User: Which surface of the target does this antibody Fv cover? The target is a bacterial protein annotated as a galectin.

Target sequence: MTTDINEPIKVKLIVGKGSIKIISLFWNNRVIPVESITYRWTTKKGIYPLFHFAVLSNGSVIEIHFNPVYLQWELDRIHMDG

Starting design: VH: QVQLVQSGAEVKKPGSSVKVSCKASGGTISNLGISWVRQAPGQGLEWMGWIIDKYGLTNYAQKFQGRVIITADESSNTAYMELNSLKSEDTAVYYCAKGPGVYDGGEIVFEGFGLDIWGQGTMVTVSS VL: DIVLTQTPLSLPVSLGDQASISCRSSQSHEKYDYSDLFHWYLQKPGQSPKLLIYKASNRASGVPDRFSGSGSGTDFTLKISRVEAEDLGVYFCSQEHGIRGLTFGAGTKLELK

Computed backbone of the complex, before any changes:
């Protein structure tokens, strides 16, 4: 089951040595722990890139993206095991 | 260098099932994103589904949802595609193929670089 | 669902010709440019497909520089500056949809006149 969310979120992460680790998402006053990044890709909106991540959390896959111009994360959709 | 070697050709009757294997060498199957793609004679490529066994993730094309089961077995280093309720239009060459993985912080992360290594294909003929 | 439309479906050439193959994605109303998920494959007669161009314009390892890809948004083009015999076969465009899968175009057969 896929649910479109399309909402801004906060993301706790570590970046260094050419790598990124996403620790958790903060959405709807909840902390959502992230087990791993499973897939990533880039799209463009006008002249700037958007960085997309599919993350694994407690049996669900969550799609998020980062807009580096506005320094904003969004939760795009949630894929429930099913 | 990763290599994917598939099982041999099969002839099946309508209504039966087929299970095609895809054995990896030069890499661990659970760390590979394995797609299954088929090609009917004289036709184009059709994506069926994929597995990332390390994360317990599968996804199937809507056309095959309910008929296809994609699995992997780490002990034999082999992925499998099972297609049920076969029809004559399922006659095709079935390929396994992998997407590239990239290490990031000690984890395998898959990226949109396409399918870079393909198996040799398995001909499945469905005839009455 | 995304549909990829390739033109032409058959492209007869003489060796040494330039060749151009187009692919159009039905994803015209999305707010993003998906060119980074757009790839080209070549399937030579009797062989498995091989990745030729990834992310619209990047040549895969071992692909000669006579192959070039271009495009953005929904319109993509593969060009061969001088066709050689080893280039004959069927060319497929594809688009990835993140974790949700892939779509392939119908293919373009590059063949001798």
């Amino acid at each position: 089951m896929t649910t479109d969310i399309n909402e801004p979120i906060k993301v706790k992460l570590i970046v260094g040595k050419g790598s990124i680790k996403i620790i958790s998402l903060f959405w709807n006053n909840r902390v959502i722990p992230v087990e791993s990044i499973t897939y990533r890709w880039t799209t463009k909106k006008g002249i700037y890139p958007l960085f997309h991540f599919a993350v694994l959390s407690n049996g669900s896959v969550i799609e998020i993206h980062f807009n580096p111009v506005y320094l904003q994360w969004e939760l795009d959709r949630i894929h429930m095991d099913g | 260098q990763v290599q994917l070697v598939q099982s041999g050709a099969e002839v099946k009757k309508p209504g039966s099932s087929v299970k095609v294997s895809c054995k990896a060498s030069g890499g661990t199957i659970s760390n590979l994103g394995i797609s299954w793609v088929r090609q009917a004679p004289g036709q184009g490529l059709e994506w069926m589904g994929w597995i990332i066994d390390k994360y317990g993730l599968t996804n199937y094309a809507q056309k095959f949802q309910g008929r296809v089961i994609i699995t992997a077995d780490e002990s034999s280093n082999t992925a499998y595609m099972e297609l049920n309720s076969l029809k004559s239009e399922d006659t095709a060459v079935y390929y396994c193929a992998k997407g590239p993985g990239v290490y990031d912080g000690g984890e395998i992360v898959f990226e949109g670089f396409g399918l870079d290594i393909w198996g040799q294909g398995t001909m499945v003929t469905v005839s009455s | 669902d995304i549909v990829l439309t390739q033109t032409p479906l058959s492209l007869p050439v003489s060796l040494g010709d330039q060749a151009s193959i187009s692919c159009r994605s039905s994803q015209s109303h999305e707010k993003y440019d998906y060119s980074d998920l757009f790839h080209w494959y070549l399937q030579k007669p009797g062989q498995s497909p091989k990745l030729l161009i990834y992310k619209a314009s990047n040549r895969a390892s071992g692909v000669p520089d006579r192959f070039s890809g271009s495009g953005s948004g929904t319109d993509f083009t593969l060009k061969i500056s001088r066709v050689e015999a080893e280039d004959l076969g069927v060319y497929f465009c594809s688009q990835e949809h993140g974790i949700r899968g892939l779509t392939f175009g119908a293919g373009t057969k590059l063949e001798l006149k």

Model: It covers a surface made of β-strands, centred on the target's stretch from I37 to K44. VH F110, in CDR-H3, makes backbone hydrogen bonds with target T38 and R40, while VH D104 and VH E111 form salt bridges with R40. CDR-H2 rests on target T38, L56 and V61. On the VL side, CDR-L1 lies around target W41, T43 and K44, and CDR-L3 reaches Y39, V61 and H79.

Residues are numbered sequentially along each chain, without an antibody numbering scheme. Every structure and binding effect here is a computed estimate, presumably a reasonable one, and none is measured.

User: What happens with VH G105L, in CDR-H3?

Model: Predicted binding is essentially unchanged. The glycine only grazes target S19, and the leucine cannot be placed with confidence, so there is no clear new contact to interpret. The starting design remains the best so far.

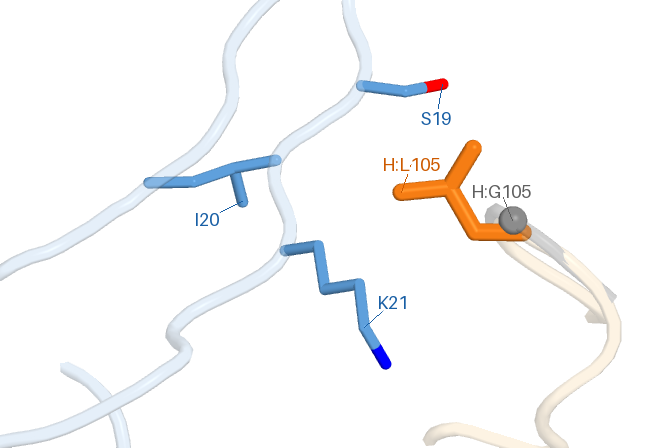
VH G105L near target S19, I20 and K21, with the old side chain in gray, the new one in orange and target residues in blue. Dashes in these pictures mark polar contacts in a single prediction; the text counts only contacts that most of the models share.

User: And VH G99I, at the base of the same loop?

Model: This mutant is expected to be a stronger binder. The glycine has no stable contact with the target, whereas isoleucine packs against Y39. VH D104 also gains a hydrogen bond to target S19, and VL I99, a different residue with the same number, gains contact with target A54 and E63. The branched hydrocarbon probably fills spare room beside the tyrosine ring. The swap is carried forward.

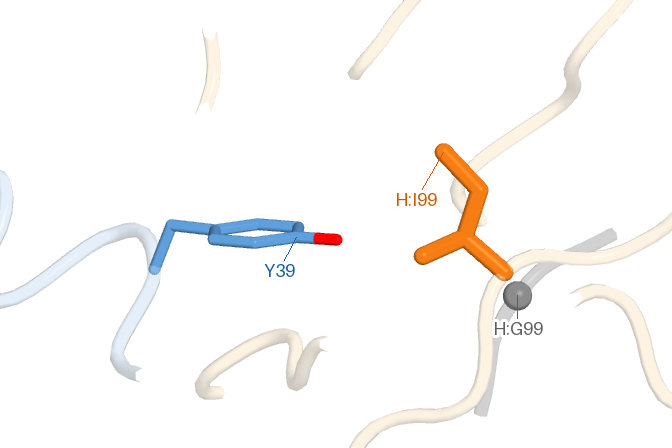
VH G99I beside target Y39.

User: What does VL Y32K do in CDR-L1?

Model: It makes predicted binding weaker. In the best design so far, the tyrosine lies against target T43, L50, H52 and H65 and hydrogen-bonds to H65 and D76. Lysine merely brushes T43. VL D33 also loses its hold on target K44, and VL Y34 leaves T43, although VL D36 picks up contacts with both. A slim, flexible chain seems a poor substitute for a broad ring here, so the tyrosine stays.

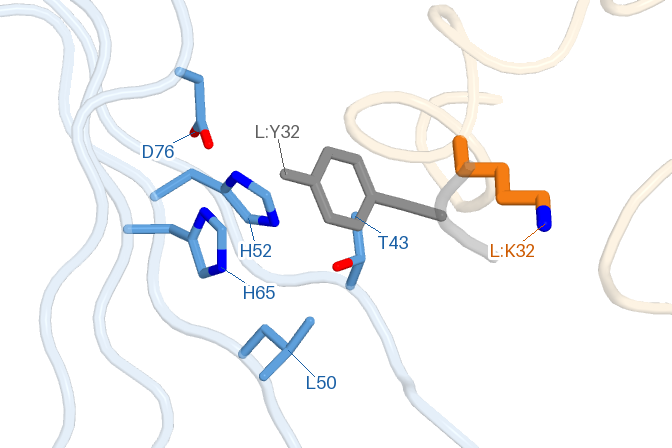
VL Y32K with target T43, L50, H52, H65 and D76.

User: How does VH I52L, in CDR-H2, fare?

Model: Predicted binding is stronger, and this becomes the best design so far. Both isomers make only glancing contact with target Y39, so the local contacts do not explain the gain. Elsewhere, VH G112 acquires a backbone hydrogen bond with target R40. Moving the side chain's branch point may let the neighbouring loops settle differently.

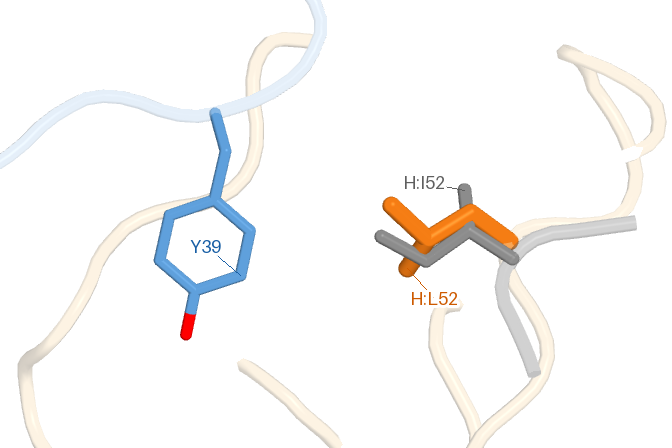
VH I52L near target Y39.

User: What about VH E111M, in CDR-H3?

Model: The methionine mutant is expected to be a stronger binder, and it is kept. Glutamate packs against target R40, forms a salt bridge with it and has a backbone-mediated hydrogen bond with Y39. Methionine retains only the packing, and VH D104 loses its own salt bridge to R40 as well. Arginine has a hydrocarbon stem that can suit a nonpolar neighbour, and charged groups pay a price for shedding water. That may be why these ion pairs appear dispensable.

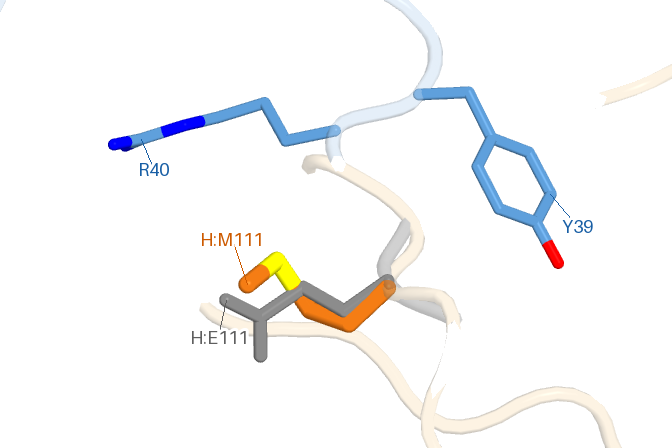
VH E111M with target Y39 and R40.

User: What comes of VH D53V+M111Q+G112S?

Model: Together they make predicted binding stronger. VH position 53, in CDR-H2, has no lasting target contact as either residue. Q111 only skims target Y39 and R40, giving up methionine's packing. S112 lightly touches Y39, R40 and W41, without the glycine's backbone bond to R40.

The new contacts lie elsewhere: VH L52 packs against target Y39, VL K31 hydrogen-bonds to N6, and VL Y32 packs on H52. Meanwhile VL D36 lets go of target T42, and VL E96 loses its bond to Y39. This suggests a small resettling of the interface, for which no single swap can take credit. All three join the best design so far.

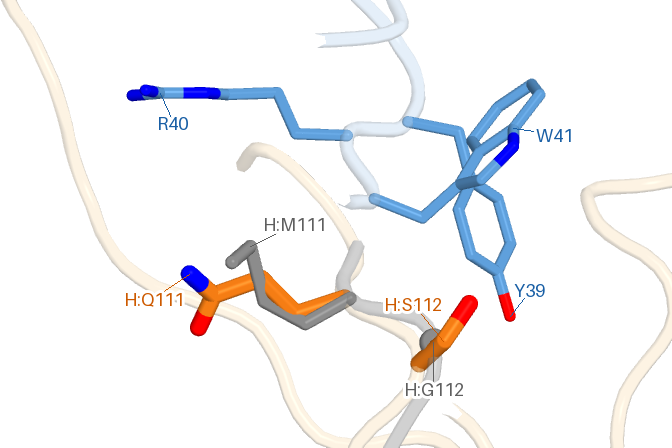
VH G112S and M111Q with target Y39, R40 and W41.

User: Does VH Q111E, which puts the glutamate back, change anything?

Model: Predicted binding stays about level. Where glutamine hardly touches the target, glutamate packs against R40 and restores the salt bridge. As in the methionine comparison, that ion pair brings no evident advantage, perhaps because it only repays the cost of removing water. Glutamine stays.

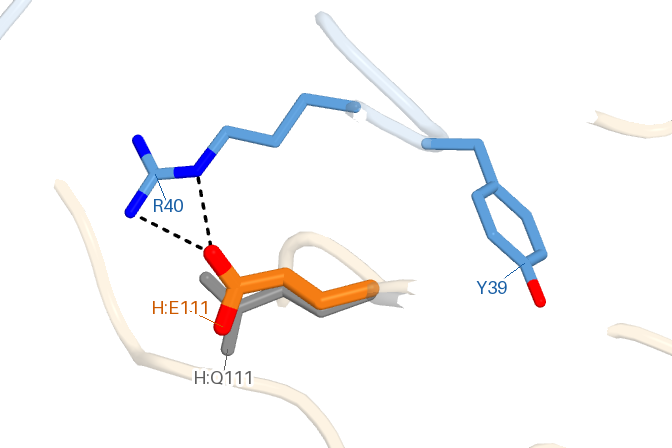
VH Q111E with target Y39 and R40.

User: And VH S112A, next door?

Model: This mutant is expected to bind about as well as the best design so far. Serine and alanine both sit at the fringe of target Y39, R40 and W41, so the hydroxyl seems to contribute little. The swap is not adopted.

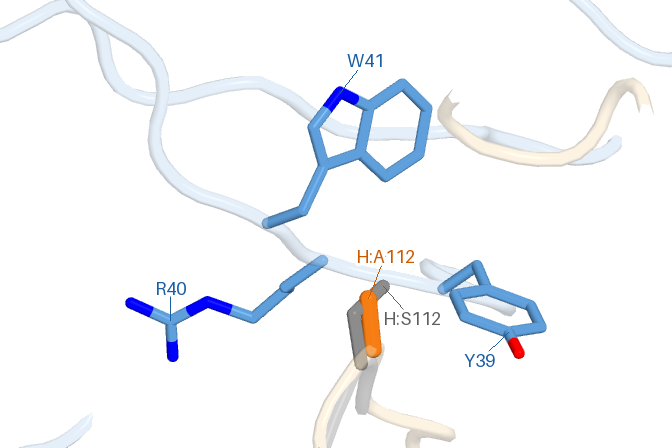
VH S112A with target Y39, R40 and W41.

User: What is the effect of VH I99W?

Model: Predicted binding is much weaker. Tryptophan packs against target Y39, as isoleucine does, but other contacts give way. VH Y55 and VH E107 both lose target S36, and VH D104 loses its hydrogen bond to the I20 backbone. The likely explanation is that the space beside Y39 is limited, and the bulky indole displaces the surrounding loops. Isoleucine is retained.

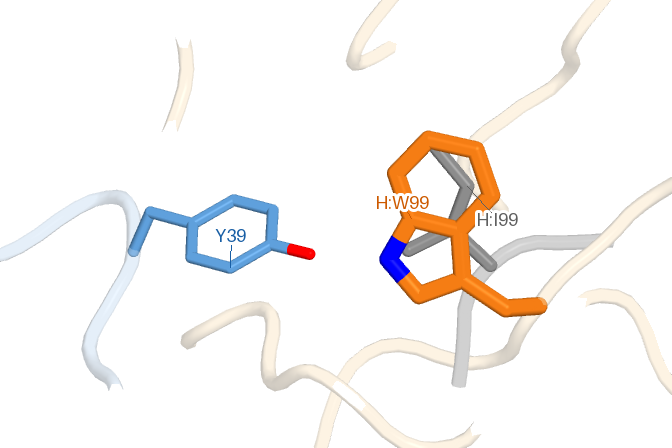
VH I99W beside target Y39.

User: How about VH V109I, further along CDR-H3?

Model: There is no appreciable change in predicted binding. Either residue packs against target I37, Y39 and R40. Both are β-branched and hydrophobic, which suits a position lying along a strand, and the extra carbon finds no new partner. Valine remains.

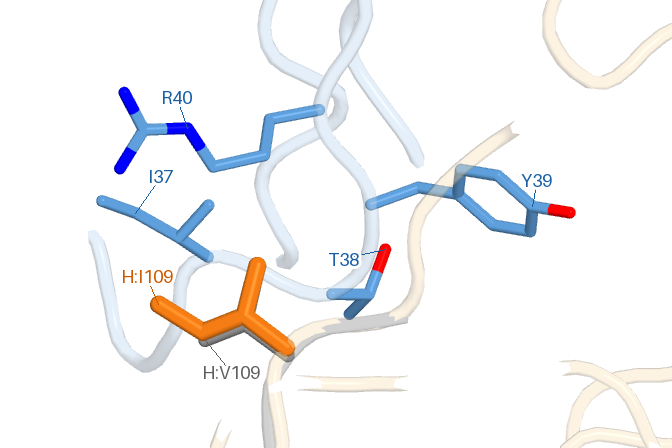
VH V109I with target I37, T38, Y39 and R40.

User: What does VL L102I do in CDR-L3?

Model: It leaves predicted binding much the same. Neither isomer makes a consistent contact with the target, so this mutant says little about the interface. The best design so far keeps its leucine.

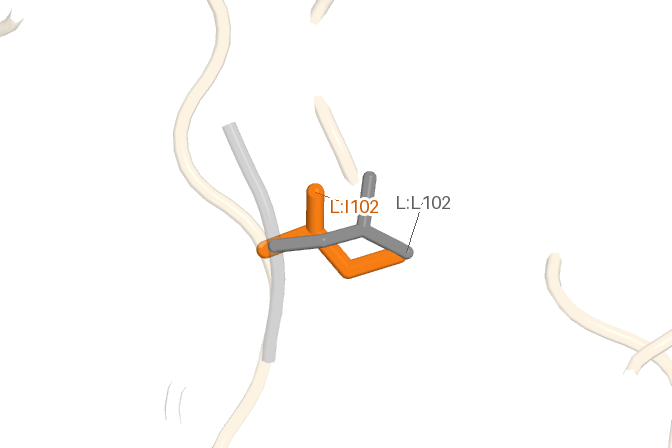
VL L102I, with no target residue close enough to be drawn.

User: How does VH L57I+I99L combined with VL D33N turn out?

Model: It is expected to be a far weaker binder, and none of the swaps is kept. Yet each new residue has the same partners as before: VH I57 packs on target T38 and V61, VH L99 on Y39, and VL N33 keeps both its packing and its backbone bond with K44. VH E107 loses its bond to target S36, but VH Q111 gains packing on R40, and VL Y32 and VL E96 gain bonds to H65 and Y39 respectively.

These contacts do not account for so large a drop. Altered branching or the lost negative charge near target K44 could matter, but the swaps cannot be separated.

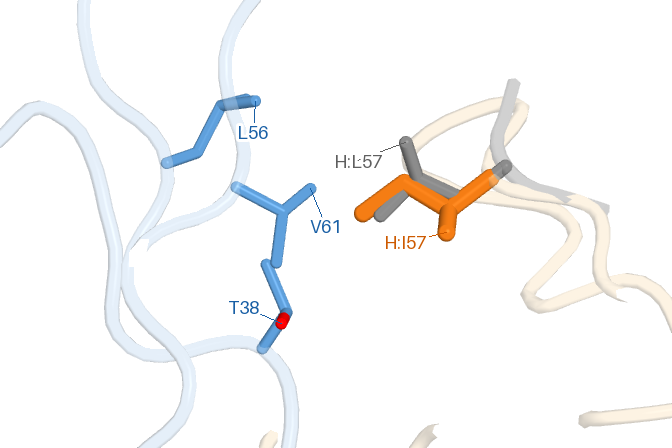
VH L57I with target T38, L56 and V61.

User: What happens with VL Y32Q?

Model: Predicted binding comes out weaker. Glutamine hydrogen-bonds to target H65 and D76, but lacks the ring's packing against T43, L50, H52 and H65. VL K31 also loses target N6, and VL D33 again comes off K44. Polar bonds alone apparently cannot replace the tyrosine, which stays.

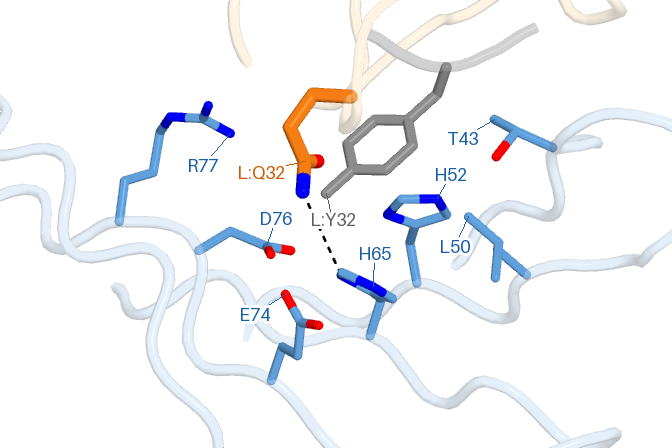
VL Y32Q with target T43, L50, H52, H65, E74, D76 and R77.

User: And VH Y55N, in CDR-H2?

Model: This one is expected to be a weaker binder than the best design so far. Tyrosine spans target S36 and T38, while the shorter asparagine reaches only T38. The bonds from VH E107 to target S36 and VL K31 to N6 disappear, as does VL Y32's packing on T43. VL D36 and VL R100 gain contacts with target T42 and H79, evidently without making up the difference. The ring probably helps seat the binder on this strand, and it is retained.

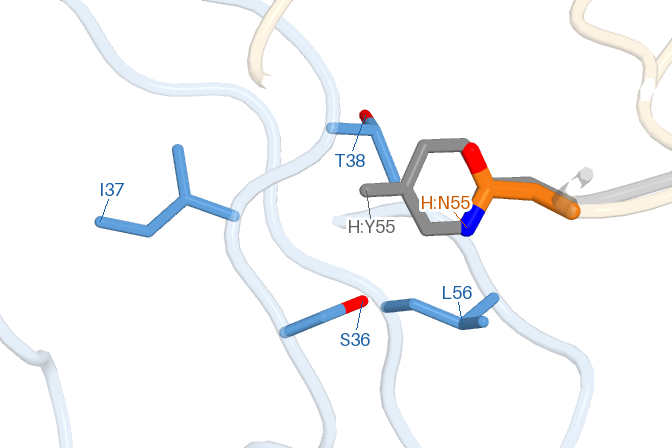
VH Y55N with target S36, I37, T38 and L56.

User: What about VH I108L+Q111E+S112A?

Model: For this combination, predicted binding is weaker, so it is set aside. VH position 108 only brushes target I37 and T38 as either isomer. E111 regains its packing and salt bridge with R40, and A112 remains peripheral. However, VH D104 and VH E107 lose their hydrogen bonds to target S19 and S36, suggesting a shift in CDR-H3. Q111E and S112A are each about neutral alone, which casts suspicion on I108L, though the swaps may be harmful only in combination.

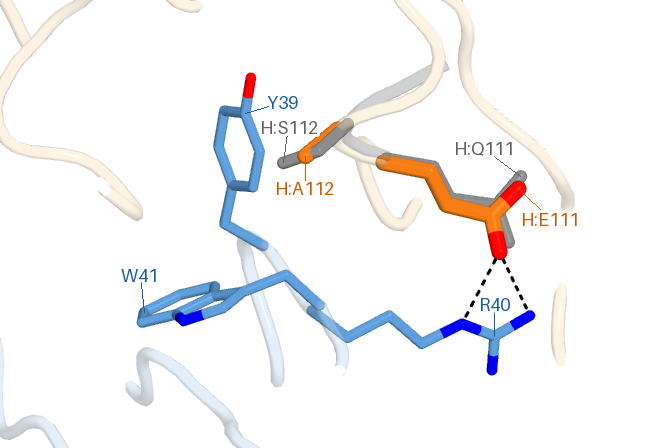
VH Q111E and S112A with target Y39, R40 and W41.

User: How does VL Y32S compare?

Model: The serine mutant is expected to be a weaker binder, and it is not adopted. It just grazes target T43 and K44, without the tyrosine's broad packing or its bond to D76. VL D33 moves from target K44 to H52, forming a salt bridge with R77 but approaching the like-charged D76, and VL Y34 leaves T43. Lysine, glutamine and serine all cost D33 its K44 contacts, so the ring probably also holds CDR-L1 in position.

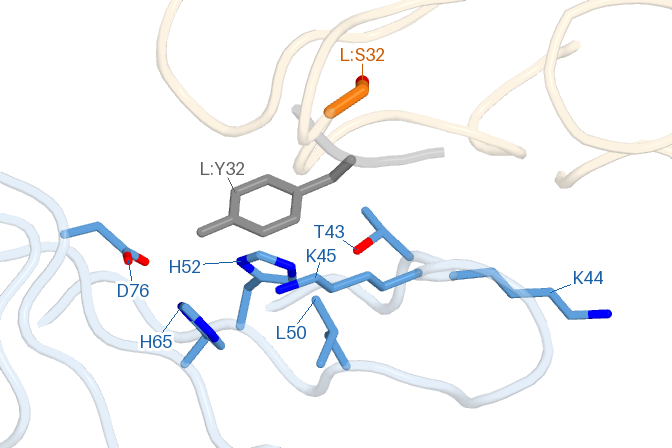
VL Y32S with target T43, K44, K45, L50, H52, H65 and D76.

User: What does VH E107P do in CDR-H3?

Model: Predicted binding holds roughly steady. Glutamate hydrogen-bonds to target S36, and proline makes no regular target contact. VL K31 and VL Y32 lose their bonds to target N6 and D76, while VL D36 gains packing on T42. The S36 bond disappears in several mutants with weaker predicted binding, but this result suggests that its loss alone does not explain them. The best design so far is unchanged.

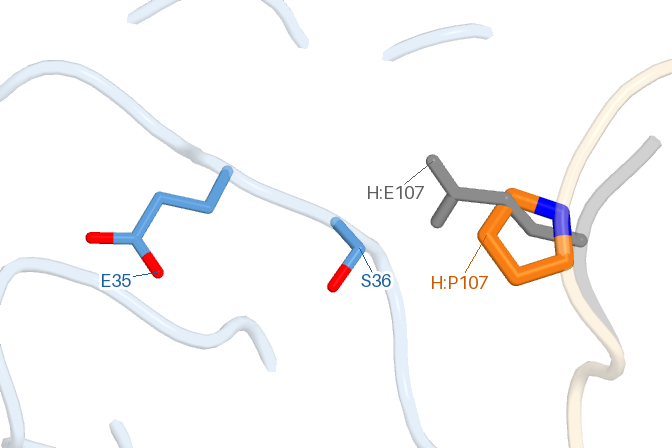
VH E107P with target E35 and S36.

User: Which design is best overall?

Model: It is the one carrying VH I52L+D53V+G99I+E111Q+G112S, with VL unchanged. Its predicted binding is much stronger than the starting design's, and its interface is modelled with confidence.

Final design: VH: QVQLVQSGAEVKKPGSSVKVSCKASGGTISNLGISWVRQAPGQGLEWMGWILVKYGLTNYAQKFQGRVIITADESSNTAYMELNSLKSEDTAVYYCAKIPGVYDGGEIVFQSFGLDIWGQGTMVTVSS VL: DIVLTQTPLSLPVSLGDQASISCRSSQSHEKYDYSDLFHWYLQKPGQSPKLLIYKASNRASGVPDRFSGSGSGTDFTLKISRVEAEDLGVYFCSQEHGIRGLTFGAGTKLELK

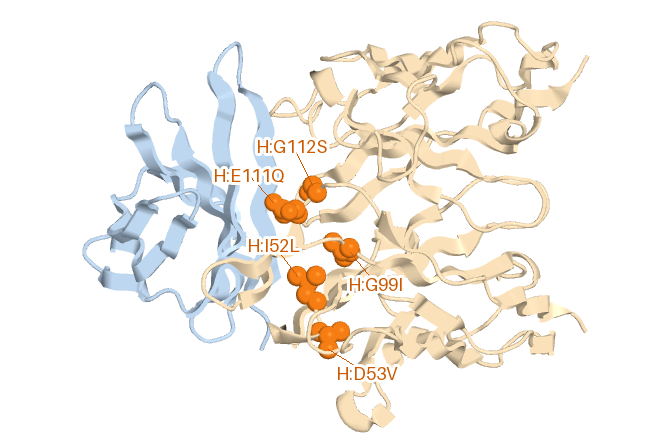
The whole final complex, with the target in pale blue, the binder in pale orange and side chains that differ from the start as orange spheres.

User: So what does this target want from a binder?

Model: The predictions favor well-fitted hydrophobic side chains around target Y39: isoleucine at VH 99, leucine at VH 52, and valine or isoleucine at VH 109. VH F110 and VL I99 also pack there, and F110 bonds to the target backbone at T38 and R40, though neither residue is varied here.

They also favor tyrosine on both flanks. VL Y32 covers target T43, L50, H52 and H65 and appears to keep VL D33 against K44, while VH Y55 spans target S36 and T38. By contrast, the salt bridge from VH 111, the hydroxyl at VH 112 and the hydrogen bond from VH 107 look optional.

The swaps to avoid are tryptophan at VH 99 and smaller polar or charged replacements for those tyrosines. Combinations of conservative swaps also need caution, since they can keep their own contacts and still weaken predicted binding.